The target is a DUF4258 domain-containing protein from the DPANN group.

Target sequence: MDIIYSDHAKKRMRQRGVTELEIEHILSHAMYIKKSFDGTKEAAGIVKHRAVRIKFIEIENYIKIITVM

Starting nanobody, numbered sequentially along the chain: QLQLQESGPGLVKPSETLSLTCTVSGGSISSGFYLSSWIRQPPGKGLEWIGHILYDGSIYYNPSLENRVTISVDTSKNQFSLKLSSVTAADTAVYYCAREEDDDDSPELKTYRGQGTLVTVSS

All structures and binding outcomes here are computer predictions, judged by a model's score for the interface rather than by experiment.

## Design 1: D56Y

What happens when an aspartate in the binder's CDR2 becomes tyrosine, in D56Y?

Prediction: Computed binding goes down sharply. D56 forms a salt bridge with target K64, and with tyrosine there the model cannot place the binder reliably. The negative charge probably helps anchor this loop. The starting nanobody remains the parent.

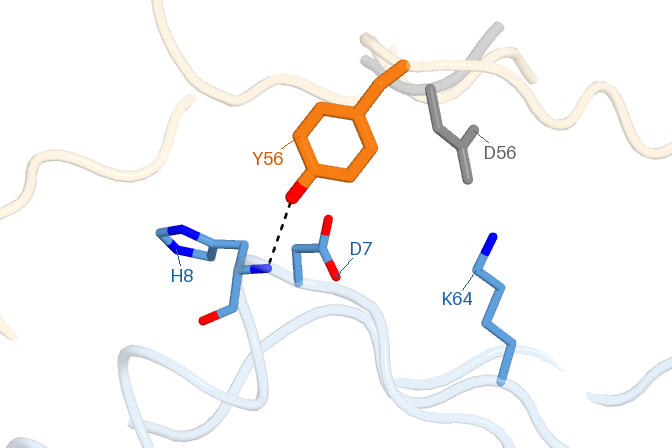
D56Y beside target D7, H8 and K64, with the old side chain gray, the new one orange and target residues blue. Here and below, any dashes link polar atoms that lie close in one sampled model; the text follows the consensus of the predictions, so the two can differ.

## Design 2: D104L

How does CDR3 respond to D104L, which trades a charge for a hydrophobic side chain?

Prediction: The score is essentially unchanged. The salt bridge to target K11 disappears, but leucine rests against target H8, K11 and R12, and its backbone hydrogen-bonds to Q15 on the same helix. These gains may offset the loss. The parent keeps D104.

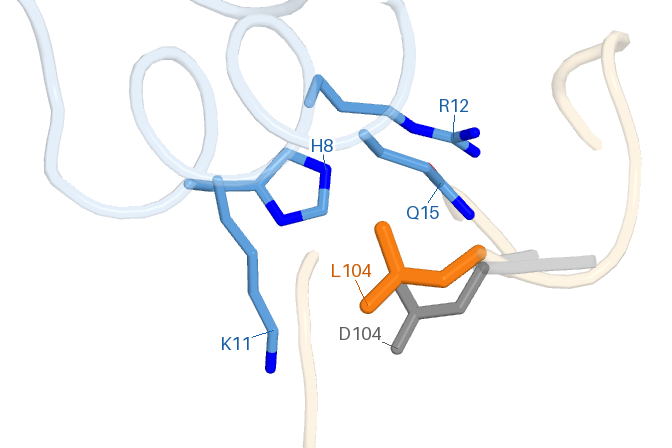
D104L with target H8, K11, R12 and Q15.

## Design 3: D104Y

What about an aromatic ring at that position, with D104Y?

Prediction: Computed binding stays level with the parent's. Tyrosine gives up the bridge to target K11, hydrogen-bonds to target H8 and lies against H8 and R12. This helix seems to accept either charge pairing or packing from position 104. The mutation is not kept.

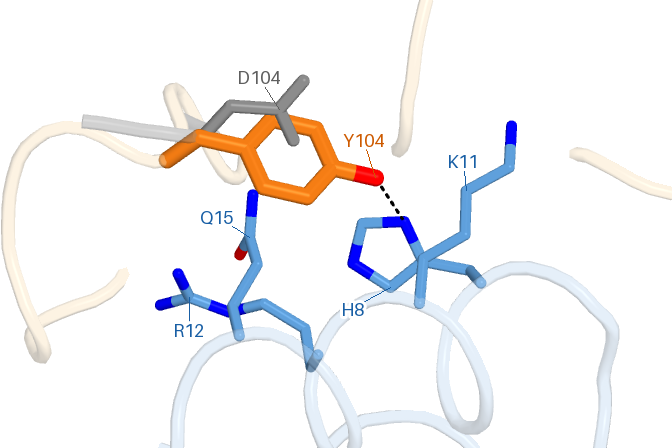
D104Y near target H8, K11, R12 and Q15.

## Design 4: Y60L

What follows when Y60L replaces a CDR2 ring with a smaller side chain?

Prediction: The design is comparable by the score. Y60 touches target I57 and I59, whereas leucine reaches only I59. Among several shifts elsewhere, binder W49 picks up target I57, which may compensate. Y60 stays.

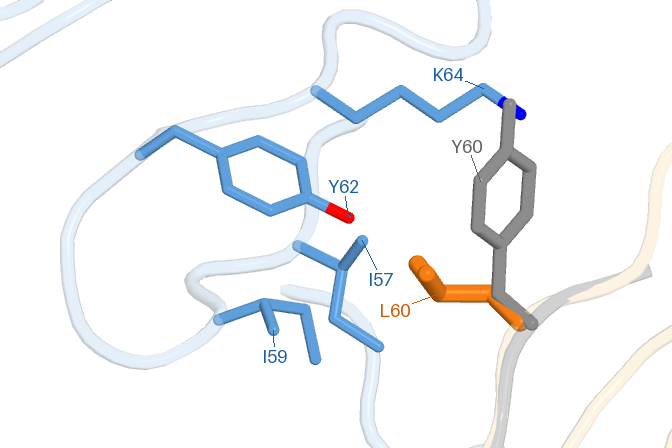
Y60L with target I57, I59, Y62 and K64, the old binder overlaid on the new pose.

## Design 5: L35I

Does moving a side-chain branch in CDR1, through L35I, make a difference?

Prediction: The design is superior by the score. L35 touches target D38, while isoleucine meets target K55. Binder F33 and E100 gain contacts with target T67 and D38 respectively, although binder D102 loses its hydrogen bond to T67 and binder L109 leaves target M69. Since hydrophobicity hardly changes, shape is the likely cause. This design becomes the parent.

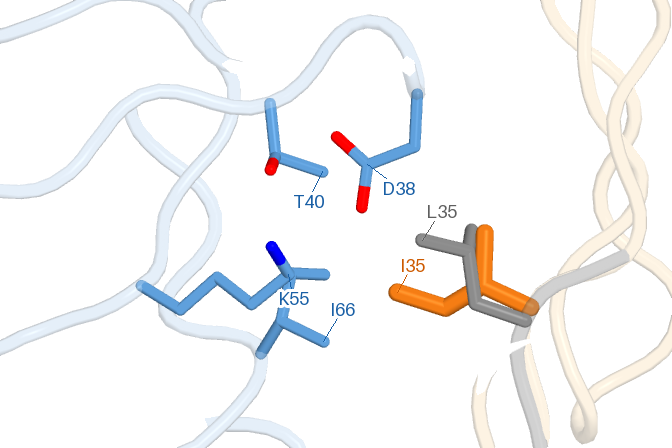
L35I among target D38, T40, K55 and I66.

## Design 6: E100R

What does reversing a CDR3 charge with E100R do?

Prediction: Computed binding goes up. E100 forms a salt bridge with target K55 but sits near the negative target D38. Arginine reverses this arrangement, bridging to D38 and lying near the positive K55. It also packs against target F37, while binder I35 loses touch with K55. Engaging both F37 and D38 apparently outweighs the new repulsion. E100R joins L35I in the parent.

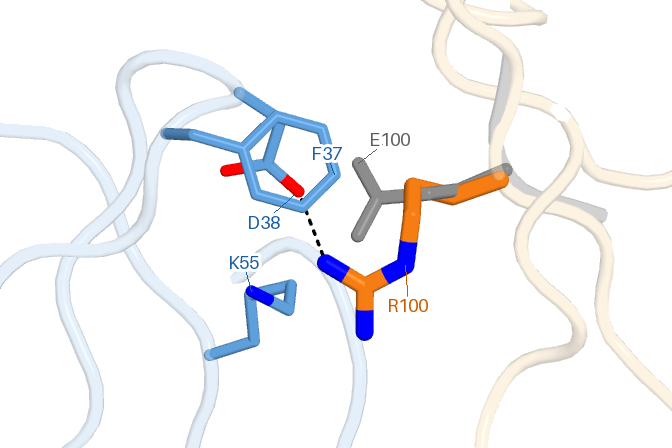
E100R with target F37, D38 and K55.

## Design 7: I59T

How does the binder fare with I59T, a smaller and more polar residue in CDR2?

Prediction: It is far inferior by the score. Neither residue touches the target consistently, so contacts do not explain the drop. Isoleucine might support the loop between binder S58 and Y60, which both reach the target. I59 stays.

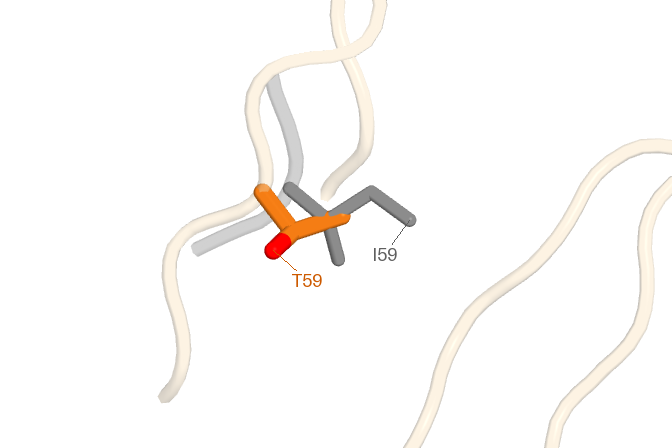
I59T, with no target residue close enough to draw.

## Design 8: D103S

What if D103S puts a small, neutral residue into CDR3?

Prediction: Computed binding holds about steady. D103 only grazes target R12, and serine makes no lasting contact. Binder D102 stops packing against target H8 and binder D104 loses its bridge to target K11, at little apparent cost. The parent is unchanged.

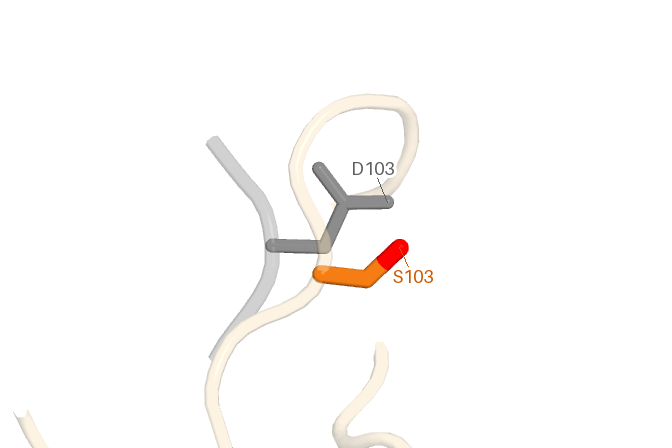
D103S, with no target residue near enough to show.

## Design 9: E108D

Does side-chain length matter when E108D shortens a CDR3 acid?

Prediction: The design roughly ties with the parent. Either acid forms a salt bridge with target R53, suggesting that charge matters more than reach. Elsewhere, binder W49 and H52 lose hydrogen bonds to the target D38 backbone, while binder I35, I39 and L47 gain packing. E108 is retained.

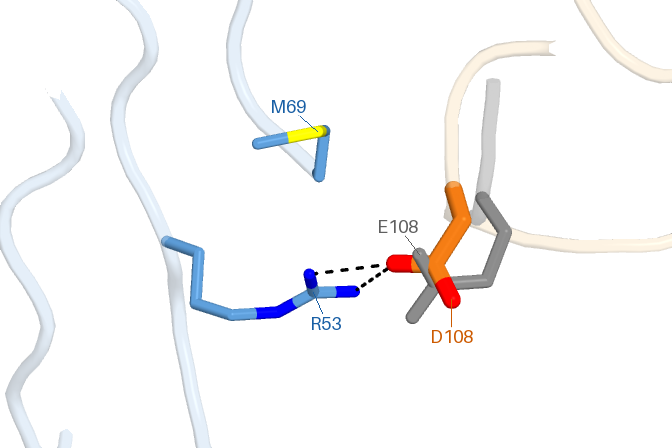
E108D beside target R53 and M69.

## Design 10: D103Y

How does a large aromatic residue fare in CDR3, with D103Y?

Prediction: Predicted binding is much weaker. Where aspartate brushes target R12, tyrosine makes a backbone hydrogen bond to it. However, binder R100 no longer packs against target F37 and D38, and binder F33 leaves target T67. Since serine is tolerated, added bulk may be unsettling the loop. The mutation is dropped.

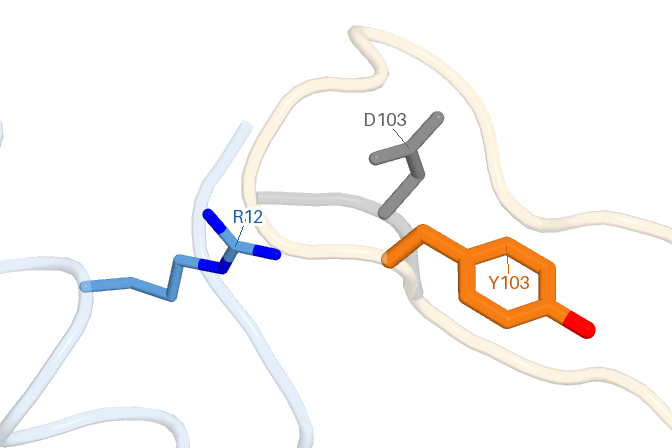
D103Y next to target R12.

## Design 11: D102L

What happens when D102L makes the neighbouring CDR3 position hydrophobic?

Prediction: Computed binding goes down steeply. D102 hydrogen-bonds to target H8, packs against it and forms a salt bridge with target R12. Leucine instead touches target I66, and binder L109 loses contact with target K55. The new packing seems a poor substitute for those polar interactions. D102 stays.

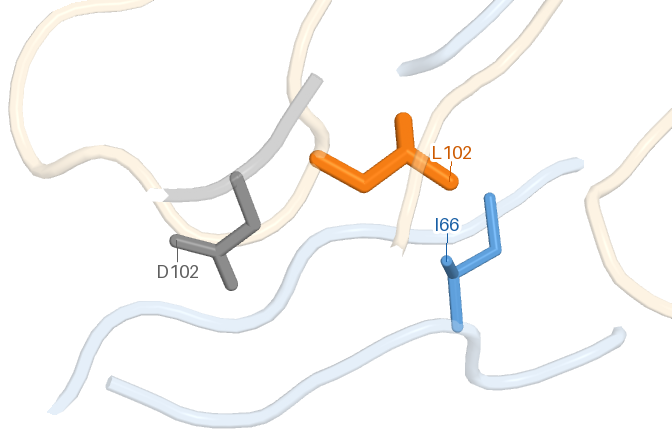
D102L with target I66, the old binder overlaid on the new pose.

## Design 12: L109I

What does a leucine-to-isoleucine swap do in CDR3, as L109I?

Prediction: This design is greatly inferior by the score. L109 lies against target K55, whereas the isoleucine variant yields no trustworthy binding arrangement. Branching nearer the backbone may fit badly here, though that is uncertain without a reliable structure. The parent keeps L109.

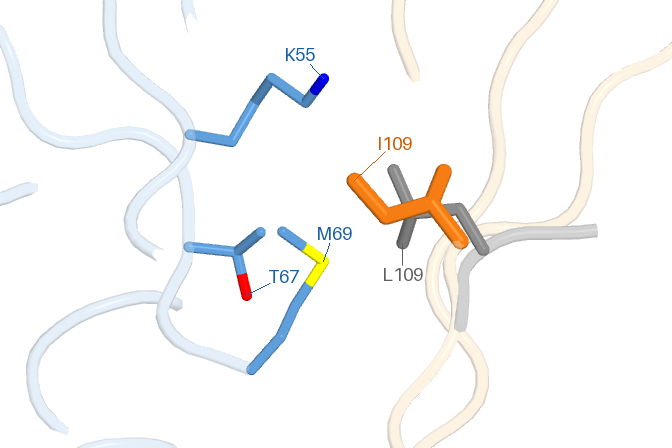
L109I with target K55, T67 and M69.

## Design 13: D103R

How does the CDR3 charge reversal D103R compare with the parent?

Prediction: Its predicted binding is weaker. Both residues only skim target R12, so contacts offer little explanation. Repulsion from R12 is possible, but size would better account for serine being tolerated while tyrosine and arginine are not. D103 remains.

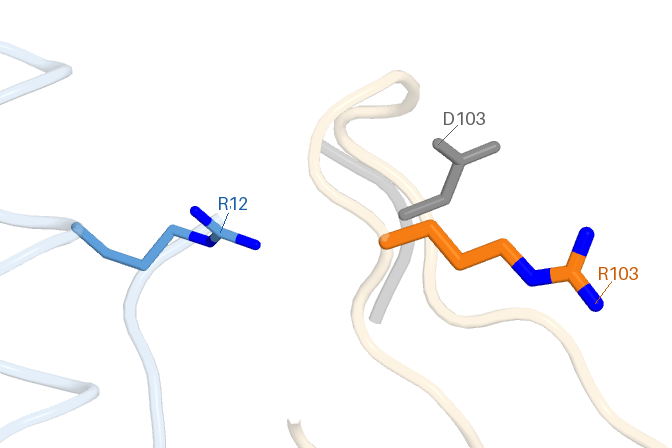
D103R near target R12.

## Design 14: I35H

What comes of placing a polar ring in CDR1 with I35H?

Prediction: Computed binding goes down by a wide margin. In the current parent, I35 rests against target D38; with histidine, the model is unsure where the binder sits. Taken with L35I, this suggests a site that prefers an aliphatic residue and is sensitive to its shape. I35 stays.

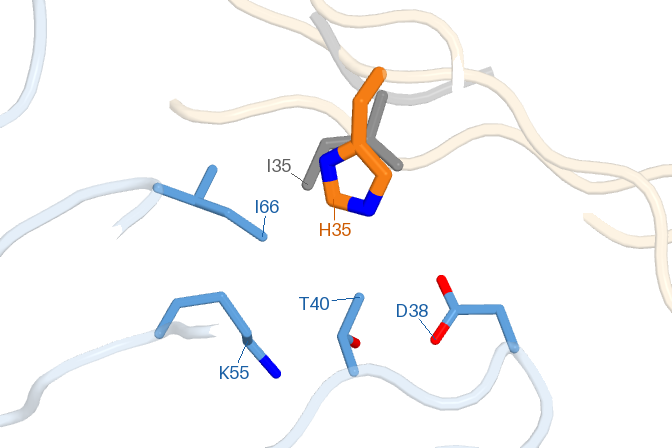
I35H among target D38, T40, K55 and I66.

## Design 15: R100H

And what does histidine do in CDR3, with R100H?

Prediction: The result is far inferior by the score. Histidine touches and hydrogen-bonds to target D38, but lacks arginine's salt bridge to it and contact with target F37. Binder T111 also loses F37. Shorter and mostly neutral, histidine probably cannot serve both target residues. R100 is retained.

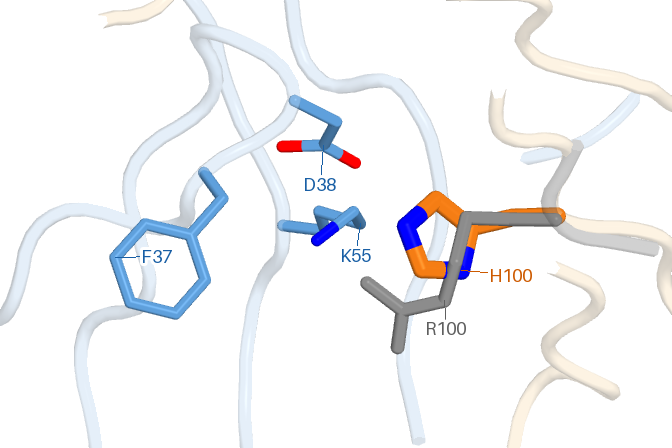
R100H with target F37, D38 and K55.

## Design 16: I29S

What if I29S exchanges a hydrophobic CDR1 residue for a small polar one?

Prediction: Predicted binding is stronger. Neither residue maintains contact with the target. Elsewhere, binder P107 settles against target R12 and binder D102 stops packing against target H8. The effect appears indirect, and these shifts do not clearly explain it. I29S is carried into the parent.

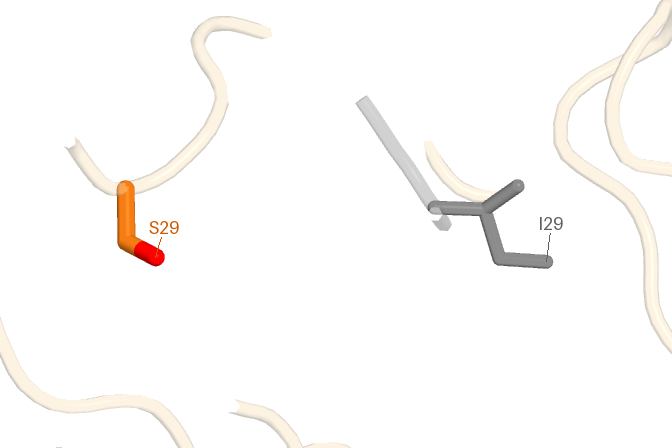
I29S, the old binder overlaid on the new pose, with no target residue close enough to draw.

## Design 17: S37Y

How does enlarging a CDR1 side chain through S37Y play out?

Prediction: Computed binding goes down. Serine touches target D38, and tyrosine reaches target F37 as well. Binder W49 also gains F37 and binder D104 bridges to target R12, while binder P107 loses R12. The added contacts bring no benefit, perhaps because the ring crowds the target loop. S37 stays.

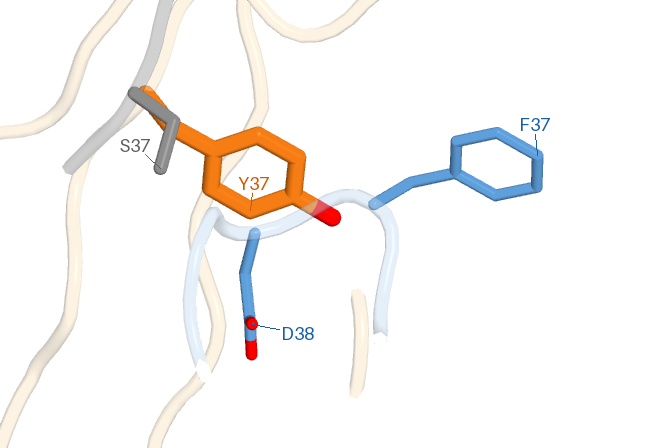
S37Y beside target F37 and D38.

## What the target wants from a binder

The best design is I29S+L35I+E100R, with a confidently modelled interface and much stronger predicted binding than the start.

Its sequence is: QLQLQESGPGLVKPSETLSLTCTVSGGSSSSGFYISSWIRQPPGKGLEWIGHILYDGSIYYNPSLENRVTISVDTSKNQFSLKLSSVTAADTAVYYCARREDDDDSPELKTYRGQGTLVTVSS

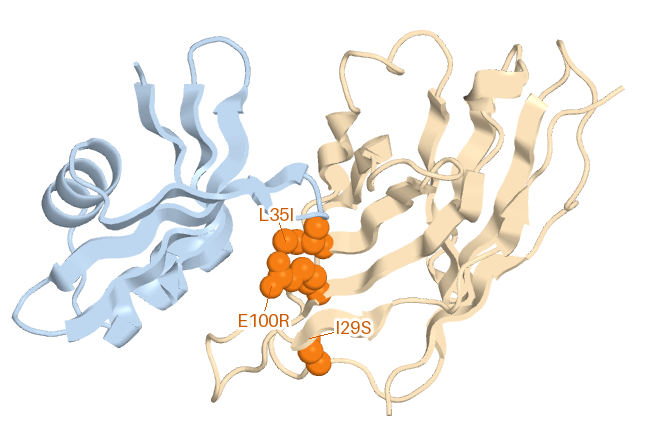
The final complex, with the target pale blue, the binder pale orange and the side chains of I29S+L35I+E100R as orange spheres.

Around the target's F37 and D38 loop, the predictions favor a long, positive arginine at binder position 100, isoleucine at 35 and a small residue at 37. Binder W49 and H52 hydrogen-bond to that loop's backbone.

For the target's basic residues, they favor acids at binder positions 56 and 102, facing target K64 and R12 respectively. Either acid serves at 108, opposite target R53. Leucine is preferred at 109, against target K55 and M69, while binder F33, L54 and Y60 cover the target's strand isoleucines. Binder position 60 also accepts leucine, and 104 accepts leucine or tyrosine. Away from direct contact, binder S29 and I59 are favored.

The predictions argue against swapping the acids at 56 and 102 for aromatic or hydrophobic residues, adding bulk at 37 or 103, and using histidine at 35 or 100. Even conservative swaps need checking: leucine to isoleucine strengthens predicted binding at 35 and greatly weakens it at 109.